# An antibody against the Pro-Leu surface of a VapC toxin

A proline in a short, largely hydrophobic helical stretch marks this site, with arginines and aspartates around it. The target is a VapC family toxin from an actinomycete type II toxin-antitoxin system, and the binder is an antibody Fv. All structures and outcomes here were computed, and none has been tested at the bench.

Target sequence: MLPEEVAVSAITMAELAAGPHATEDPHERARRQDRLQRAEATFDPVPFDGDAARCYGRIYAAVISANRKARGARAVDLLIAATALAEDIPLFTRNSRDFMVLMPLIDVVQV

Starting antibody: VH: QVQLVQSGAEVKKPGASVKVSCKASGYTFTDDPIHWVRQAPGQGLEYMGWIIPEYGETNYAQKFQGRVTMTRDTSISTVYMEVRRLRSDDTAVYYCATIMGRAFVWGQGTLVTVSS VL: DIVMTQSPSSLSASVGDRVTITCRASQNIIIFLHWYQHEPGKAPKLLIYAADRLKGGVTSRFSGSGSGTDFTLTISTLQPEDFATYYCLQFYDEIYTFGGGTKVDIK

Predicted structure:
Amino acid sequence: MLPEEVAVSAITMAELAAGPHATEDPHERARRQDRLQRAEATFDPVPFDGDAARCYGRIYAAVISANRKARGARAVDLLIAATALAEDIPLFTRNSRDFMVLMPLIDVVQV
Amino acid sequence: QVQLVQSGAEVKKPGASVKVSCKASGYTFTDDPIHWVRQAPGQGLEYMGWIIPEYGETNYAQKFQGRVTMTRDTSISTVYMEVRRLRSDDTAVYYCATIMGRAFVWGQGTLVTVSS
Amino acid sequence: DIVMTQSPSSLSASVGDRVTITCRASQNIIIFLHWYQHEPGKAPKLLIYAADRLKGGVTSRFSGSGSGTDFTLTISTLQPEDFATYYCLQFYDEIYTFGGGTKVDIK
């Protein structure tokens, strides 16, 4: 089943919204604009709020305590994960390995 | 959907080795850890460690360091767990598992009996 | 490895009783703790995730509390299907650790 009925982080929507402006290729810009429109029609964005900020701290500590050698998830990815934890919604990612320590905590779905 | 199918029961003598296989299906095998857990008769669950199939990265619980080796064959979506220098207290059901939706999805278990 | 000390190791209780099971971690694990129910012949079943969150489909008779090092699983009104062994599981470290388990038997 496609994830059309799951909530998505407002931070993820912000990244999608930036996409059309981050390319100089007219064909790629059009594709990114279409992707943004489909996402806006499909998902209700979940805001990053105080509950998510507290969850961000919990996720941050786990990443640091795991002694990760690689720089790991981007700060944006941790904000998305914090929103998912606070709202008890799935996190969709192309690289589930970046979230390995969080897999028992957050429903990580590789796409 | 997600399934982990393990090799059959084994009987071994003390000092021998055992290698249990775990074949995965119904999900993308390569990036997610496969965990191993055992349960001796009348005892609790005991975590052994994990392997990430893509590059074969492993990590073992301290109790099993030096006796346990996990490997994989990604061409057949299979991981292996080997225990060397078996002792009678290694008699247990050995499970492989992966995490989906925050929870373990378990293999059916493999009974390994170590007896003289 | 993080040591999880679970108590009691076993208990006897009657249907309708309130049952409390505890786990103590050897270091601060924040909320990185699950509670599992294990019935003989079945796979372990996740009841409570992240210390206090009820997994979907699990009866609300189960609740979890605690953070840091001390955690509690409570069964508010014990039912016949609740006689099983219960485990806490920490996943704060890359190497997970189960508690020793609590077998809940009928009195």

Numbering is sequential along each chain, following no antibody scheme. Antibody residues are marked heavy or light; the others are the target's. Each mutant was made from, and compared with, the best design so far, the working design.

## CDR-H1 and the light-chain loops

The first mutant had glutamine in place of heavy Asp32 and tyrosine in place of light His34. The aspartate had hydrogen-bonded to Ser96 and touched Met103, while the histidine lay against Pro104 and bonded to its backbone. Predicted affinity was far lower. No reliable arrangement emerged, so neither mutation could be singled out, and both were dropped.

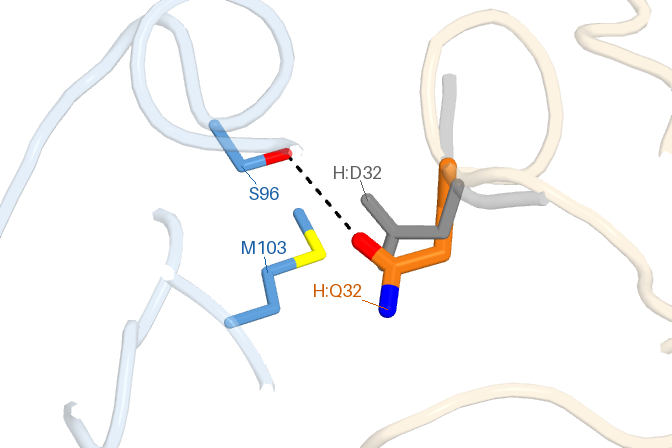
Glutamine in place of heavy Asp32, near Ser96 and Met103, with the old side chain gray, the new one orange and target residues blue. These views use one predicted model apiece and draw its polar contacts as dashes; the text follows the consensus of the predictions, so the two can differ.

Next came valine in place of light Ile31, which touched Arg58, and leucine in place of light Phe91, which covered Pro104 and Leu105. Relative to the working design, this mutant was predicted to bind about the same. It sat differently, however, with light Val31 against Val6 and light Leu91 against Arg38. The tie therefore said little about the original site, and the mutant was set aside.

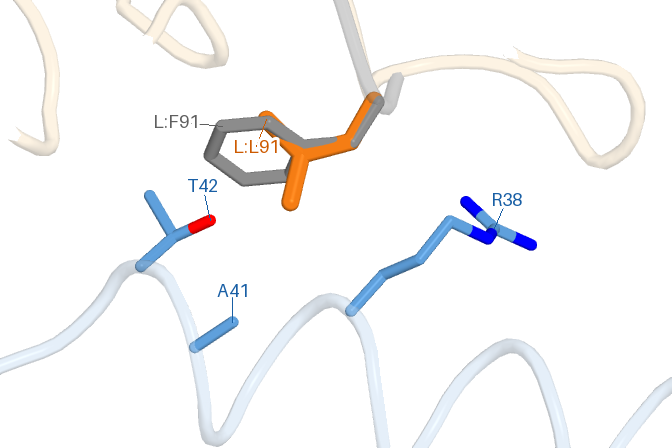
Leucine in place of light Phe91, in superimposed models, with Arg38, Ala41 and Thr42.

Leucine in place of heavy Asp31 was paired with isoleucine in place of light Tyr92. The old residues had hydrogen-bonded to Gln110 and Ser65, respectively. The computed verdict was strongly destabilizing, and neither was kept. The antibody found no dependable placement; putting aliphatic side chains opposite polar partners may have been costly, though the pairing hid which mattered.

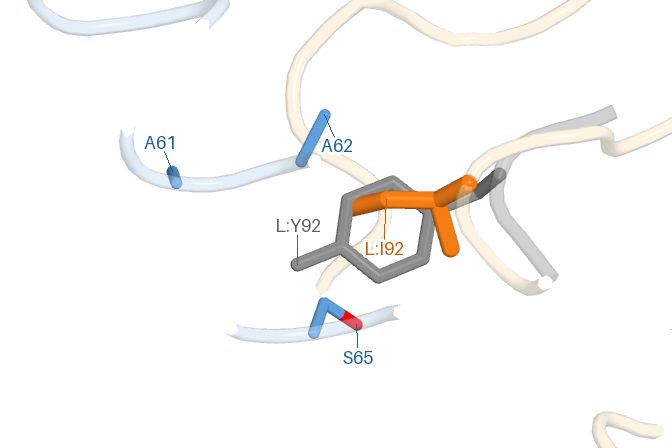
Isoleucine in place of light Tyr92, beside Ala61, Ala62 and Ser65.

Another mutant put tyrosine in place of heavy Asp32, the neighbour of Ser96 and Met103, and asparagine in place of heavy Gly101, which only grazed Asp107. This conferred improved binding in the prediction and became the working design. Heavy Tyr32 lay against Met103 and Gln110 and hydrogen-bonded to the backbone of Val108 and Gln110, while heavy Asn101 rested on Asp107. Tyrosine plausibly suited a spot where a methionine adjoins a strand edge, offering a ring to one and a hydroxyl to the other, but the two mutations' contributions were not separated.

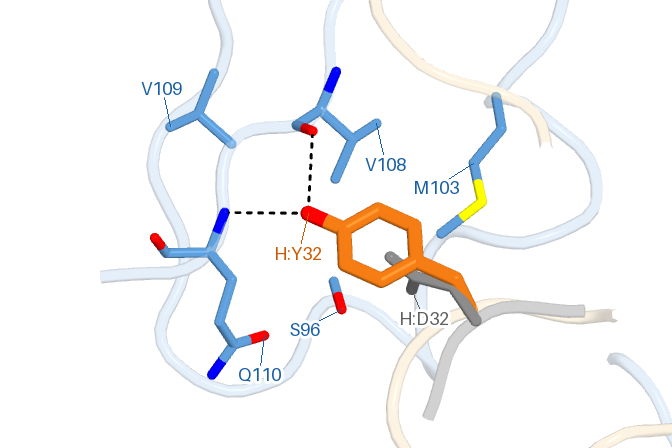
Tyrosine in place of heavy Asp32, among Ser96, Met103, Val108, Val109 and Gln110.

Serine in place of light Phe91 then changed the residue over Pro104 and Leu105. Modelled affinity was higher, and the serine joined the working design. It still touched Pro104 and now hydrogen-bonded to the backbone of Val101. Light Ile31 reached Leu105, and light Phe32 reached Ile59 and Val101, although hydrogen bonds from heavy Tyr32 to Val108, light His34 to Pro104 and light Tyr92 to Ser65 disappeared. The small polar side chain probably let its hydrophobic neighbours settle closer.

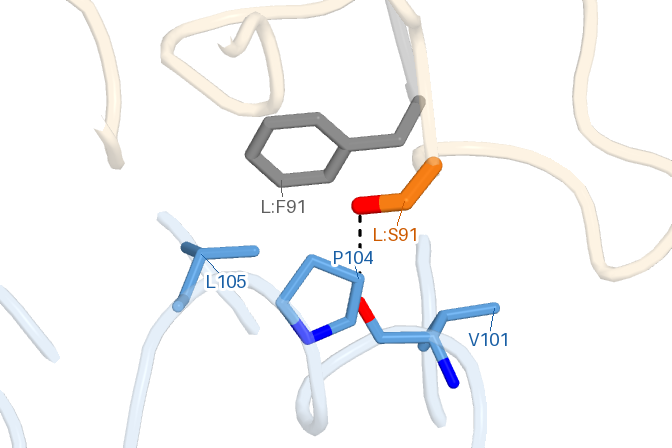
Serine in place of light Phe91, next to Val101, Pro104 and Leu105.

## CDR-H2 and the target's arginines

Aspartate was tried alone in place of heavy Ile52, which by now touched both Arg97 and Met100. The mutant was expected to bind much as the working design did, and was not retained. The aspartate stayed against Arg97 but left Met100, so a favorable charge may simply have offset lost hydrophobic contact.

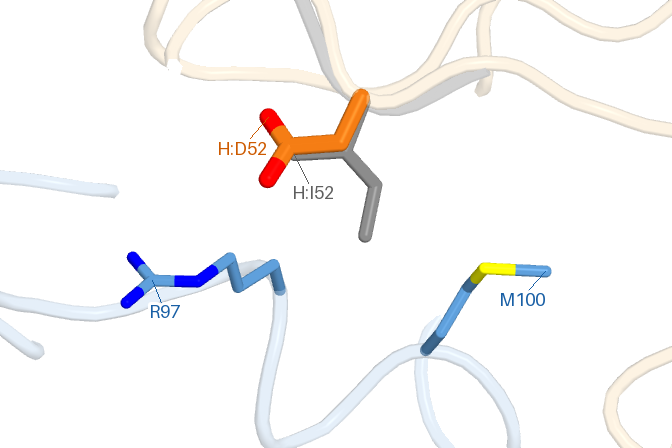
Aspartate in place of heavy Ile52, with Arg97 and Met100.

The same mutation at heavy Ile52 was combined with asparagine in place of heavy Asp31, which bonded to Gln110 and, through its own backbone, to Ser96. The predicted effect was neutral, leaving the working design unchanged. Heavy Asn31 preserved those contacts, suggesting that they needed no charge. Heavy Asp52 formed a salt bridge with Arg97, to no evident net benefit.

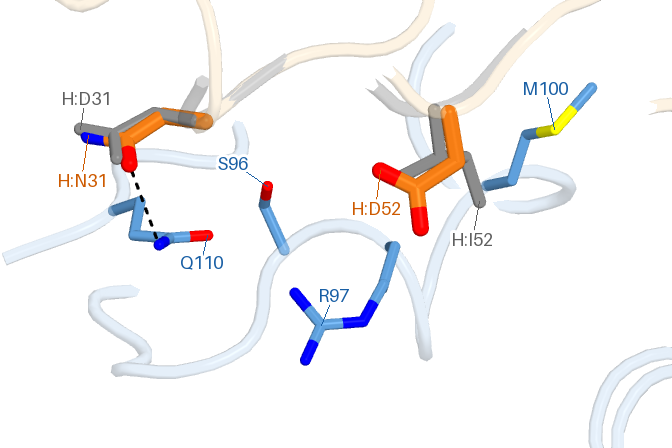
Asparagine in place of heavy Asp31 and aspartate in place of heavy Ile52, with Ser96, Arg97, Met100 and Gln110.

Glutamate in place of light Ile30 altered a residue lying against Arg58. Judged against the working design, it brought no appreciable change in computed binding and was not adopted. It touched Arg58 without forming a salt bridge. Elsewhere heavy Glu57 and light Glu94 paired with Arg71, while heavy Arg102 lost its hydrogen bond to the Leu105 backbone; these shifts may have cancelled.

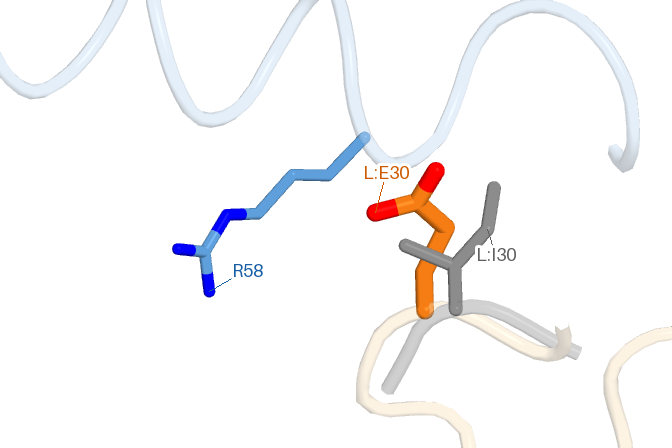
Glutamate in place of light Ile30, beside Arg58.

Aspartates then went in place of both heavy Ile52, against Arg97 and Met100, and heavy Tyr55, which merely brushed Arg97. Predicted affinity was similar, and the working design stood. Heavy Asp52 bridged to Arg71 and Arg97, while heavy Asp55 remained marginal. Exposed salt bridges often barely repay the cost of displacing water, which could explain this.

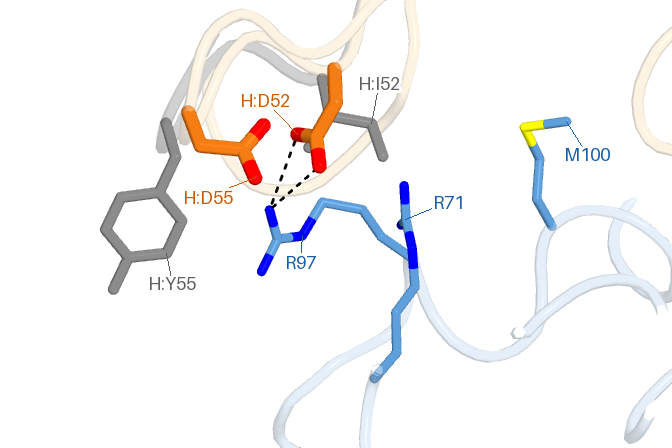
Aspartates in place of heavy Ile52 and Tyr55, with Arg71, Arg97 and Met100.

## The CDR3 loops and their neighbours

Tyrosine in place of heavy Asn101, on Asp107, came with phenylalanine in place of light Ile30, on Arg58. This mutant was predicted to bind worse than the working design and was discarded. Heavy Tyr101 still met Asp107, but light Phe30 only skimmed Arg58 and Ala61, and light Arg53 lost its salt bridge to Asp88. Either ring could have disturbed the fit.

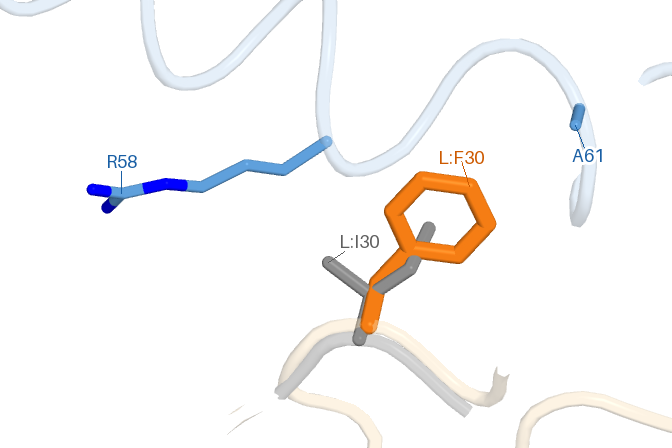
Phenylalanine in place of light Ile30, near Arg58 and Ala61.

Leucine in place of heavy Tyr55, at the fringe of Arg97, was paired with arginine in place of light Tyr92, now resting on Ala62. The modelled verdict was neutral, and neither was carried forward. Heavy Leu55 made no persistent contact, while light Arg92 kept hold of Ala62. Neither position seemed to need an aromatic ring in this background.

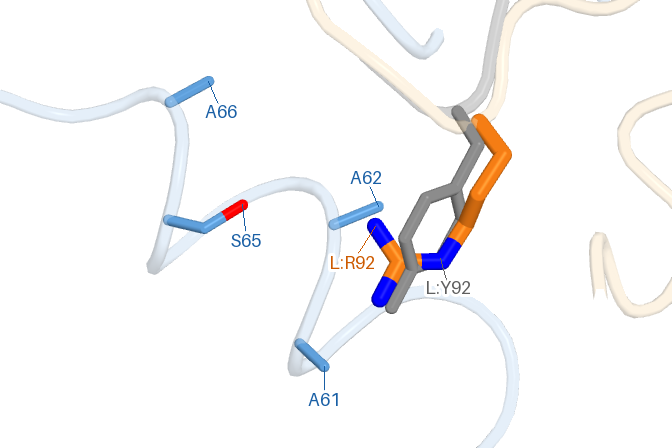
Arginine in place of light Tyr92, with Ala61, Ala62, Ser65 and Ala66.

Asparagine in place of light Ser91 changed the residue that bonded to the Val101 backbone and touched Pro104. It conferred greatly diminished binding in the prediction and was rejected. The antibody shifted, bringing light Asn91 against Arg38 and into a hydrogen bond with Thr42. Polarity alone was evidently insufficient. Since the larger phenylalanine had fitted the original site, the amide's geometry was a likelier problem than its bulk.

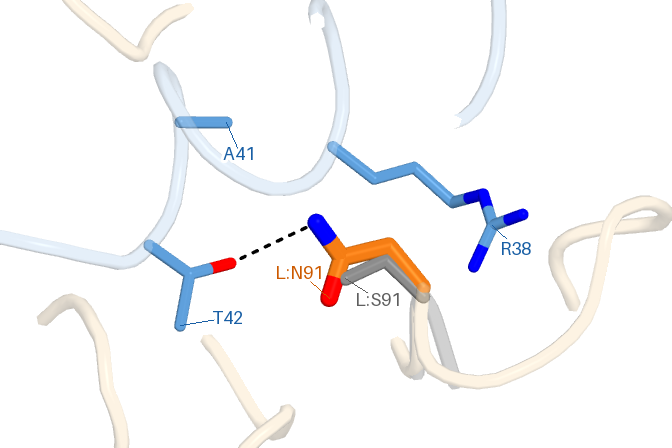
Asparagine in place of light Ser91, in superimposed models, with Arg38, Ala41 and Thr42.

Glycine in place of heavy Arg102 accompanied aspartate in place of heavy Ile52, the contact for Arg97 and Met100. The arginine had formed a salt bridge with Asp88, lain along Pro104 through Asp107 and bonded to the Leu105 backbone. Computed affinity was far lower, and the pair was dropped. Heavy Gly102 scarcely reached that stretch, light Ile31 lost Arg58 and Leu105, and light Arg53 lost its bridge to Asp88. Heavy Asp52, again paired with Arg97, had been neutral alone, which pointed to the missing arginine.

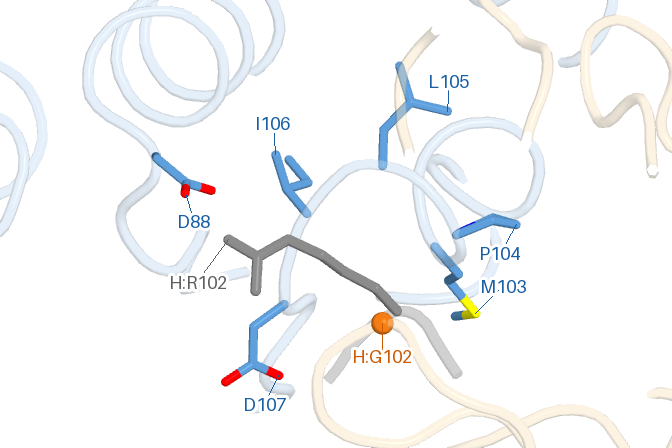
Glycine in place of heavy Arg102, with Asp88 and the stretch from Met103 to Asp107.

Tyrosine in place of light Phe32 was combined with methionine in place of light Ala50. The phenylalanine had nestled among Ile59, Ala62, Val101, Leu102 and Leu105, and the alanine also touched Leu105. Relative to the working design, the mutant was expected to bind far worse, and it was abandoned. No credible complex was found. A buried hydroxyl or crowding at Leu105 could each have been responsible.

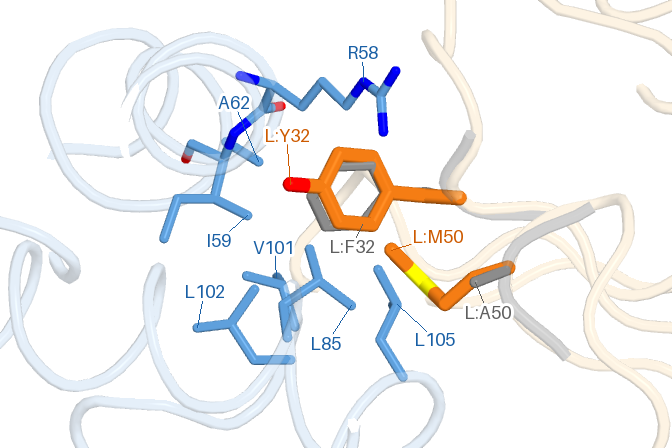
Tyrosine in place of light Phe32 and methionine in place of light Ala50, in superimposed models, with Ile59, Ala62, Val101, Leu102 and Leu105.

Phenylalanine in place of heavy Tyr55, barely within reach of Arg97, came with alanine in place of light Ser91, the partner of Val101 and Pro104. The predicted verdict was destabilizing, so neither was kept. Light Ala91 retained Pro104 but lost the hydrogen bond; light Ile31 withdrew from Leu105, and light Phe32 from Ile59 and Val101. Heavy Phe55 stayed peripheral, making the serine's missing hydroxyl the likelier, though unproven, cause.

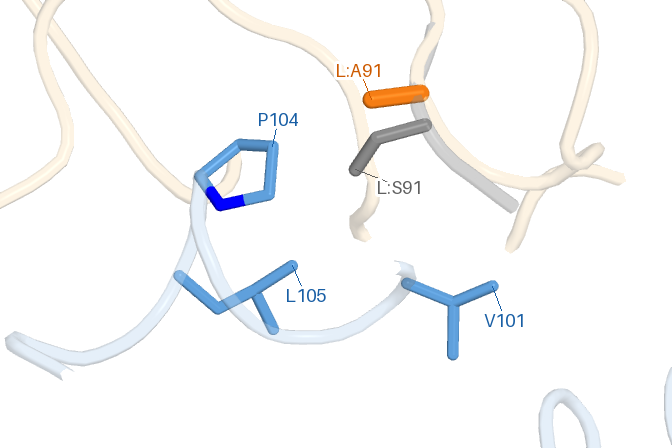
Alanine in place of light Ser91, next to Val101, Pro104 and Leu105.

## The interface as a whole

The best design carried heavy Tyr32, heavy Asn101 and light Ser91. It was predicted to bind far better than the starting antibody, with moderate confidence in the modelled interface.

Final antibody: VH: QVQLVQSGAEVKKPGASVKVSCKASGYTFTDYPIHWVRQAPGQGLEYMGWIIPEYGETNYAQKFQGRVTMTRDTSISTVYMEVRRLRSDDTAVYYCATIMNRAFVWGQGTLVTVSS VL: DIVMTQSPSSLSASVGDRVTITCRASQNIIIFLHWYQHEPGKAPKLLIYAADRLKGGVTSRFSGSGSGTDFTLTISTLQPEDFATYYCLQSYDEIYTFGGGTKVDIK

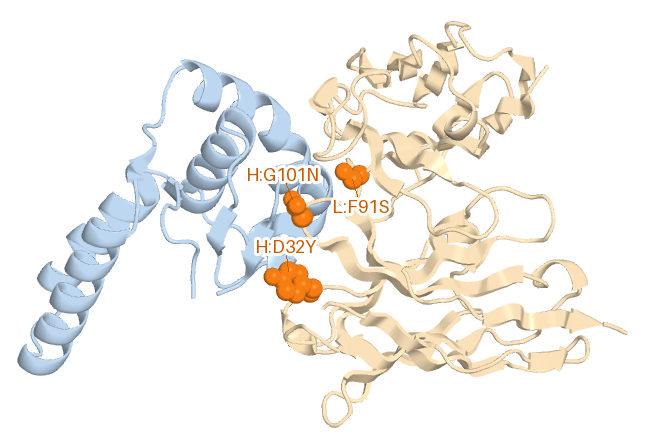
The final complex, with the target pale blue, the antibody pale orange and side chains that differ from the start as orange spheres.

The predictions favor close coverage of the target from Met100 to Leu105, with hydrogen bonds to its exposed backbone. That means a long, positive side chain at heavy 102 reaching Asp88, a small hydroxyl at light 91 for Val101, and phenylalanine at light 32 in the hydrophobic patch, beside a small residue at light 50. Tyrosine at heavy 32 with asparagine at heavy 101 suited the edge from Met103 to Gln110.

Heavy 52 and 55 and light 30 and 92 tolerated some changes, but extra acids opposite the arginines earned no predicted gain. The models argue against shortening heavy Arg102, placing an amide at light 91, or enlarging light 32 and 50 together.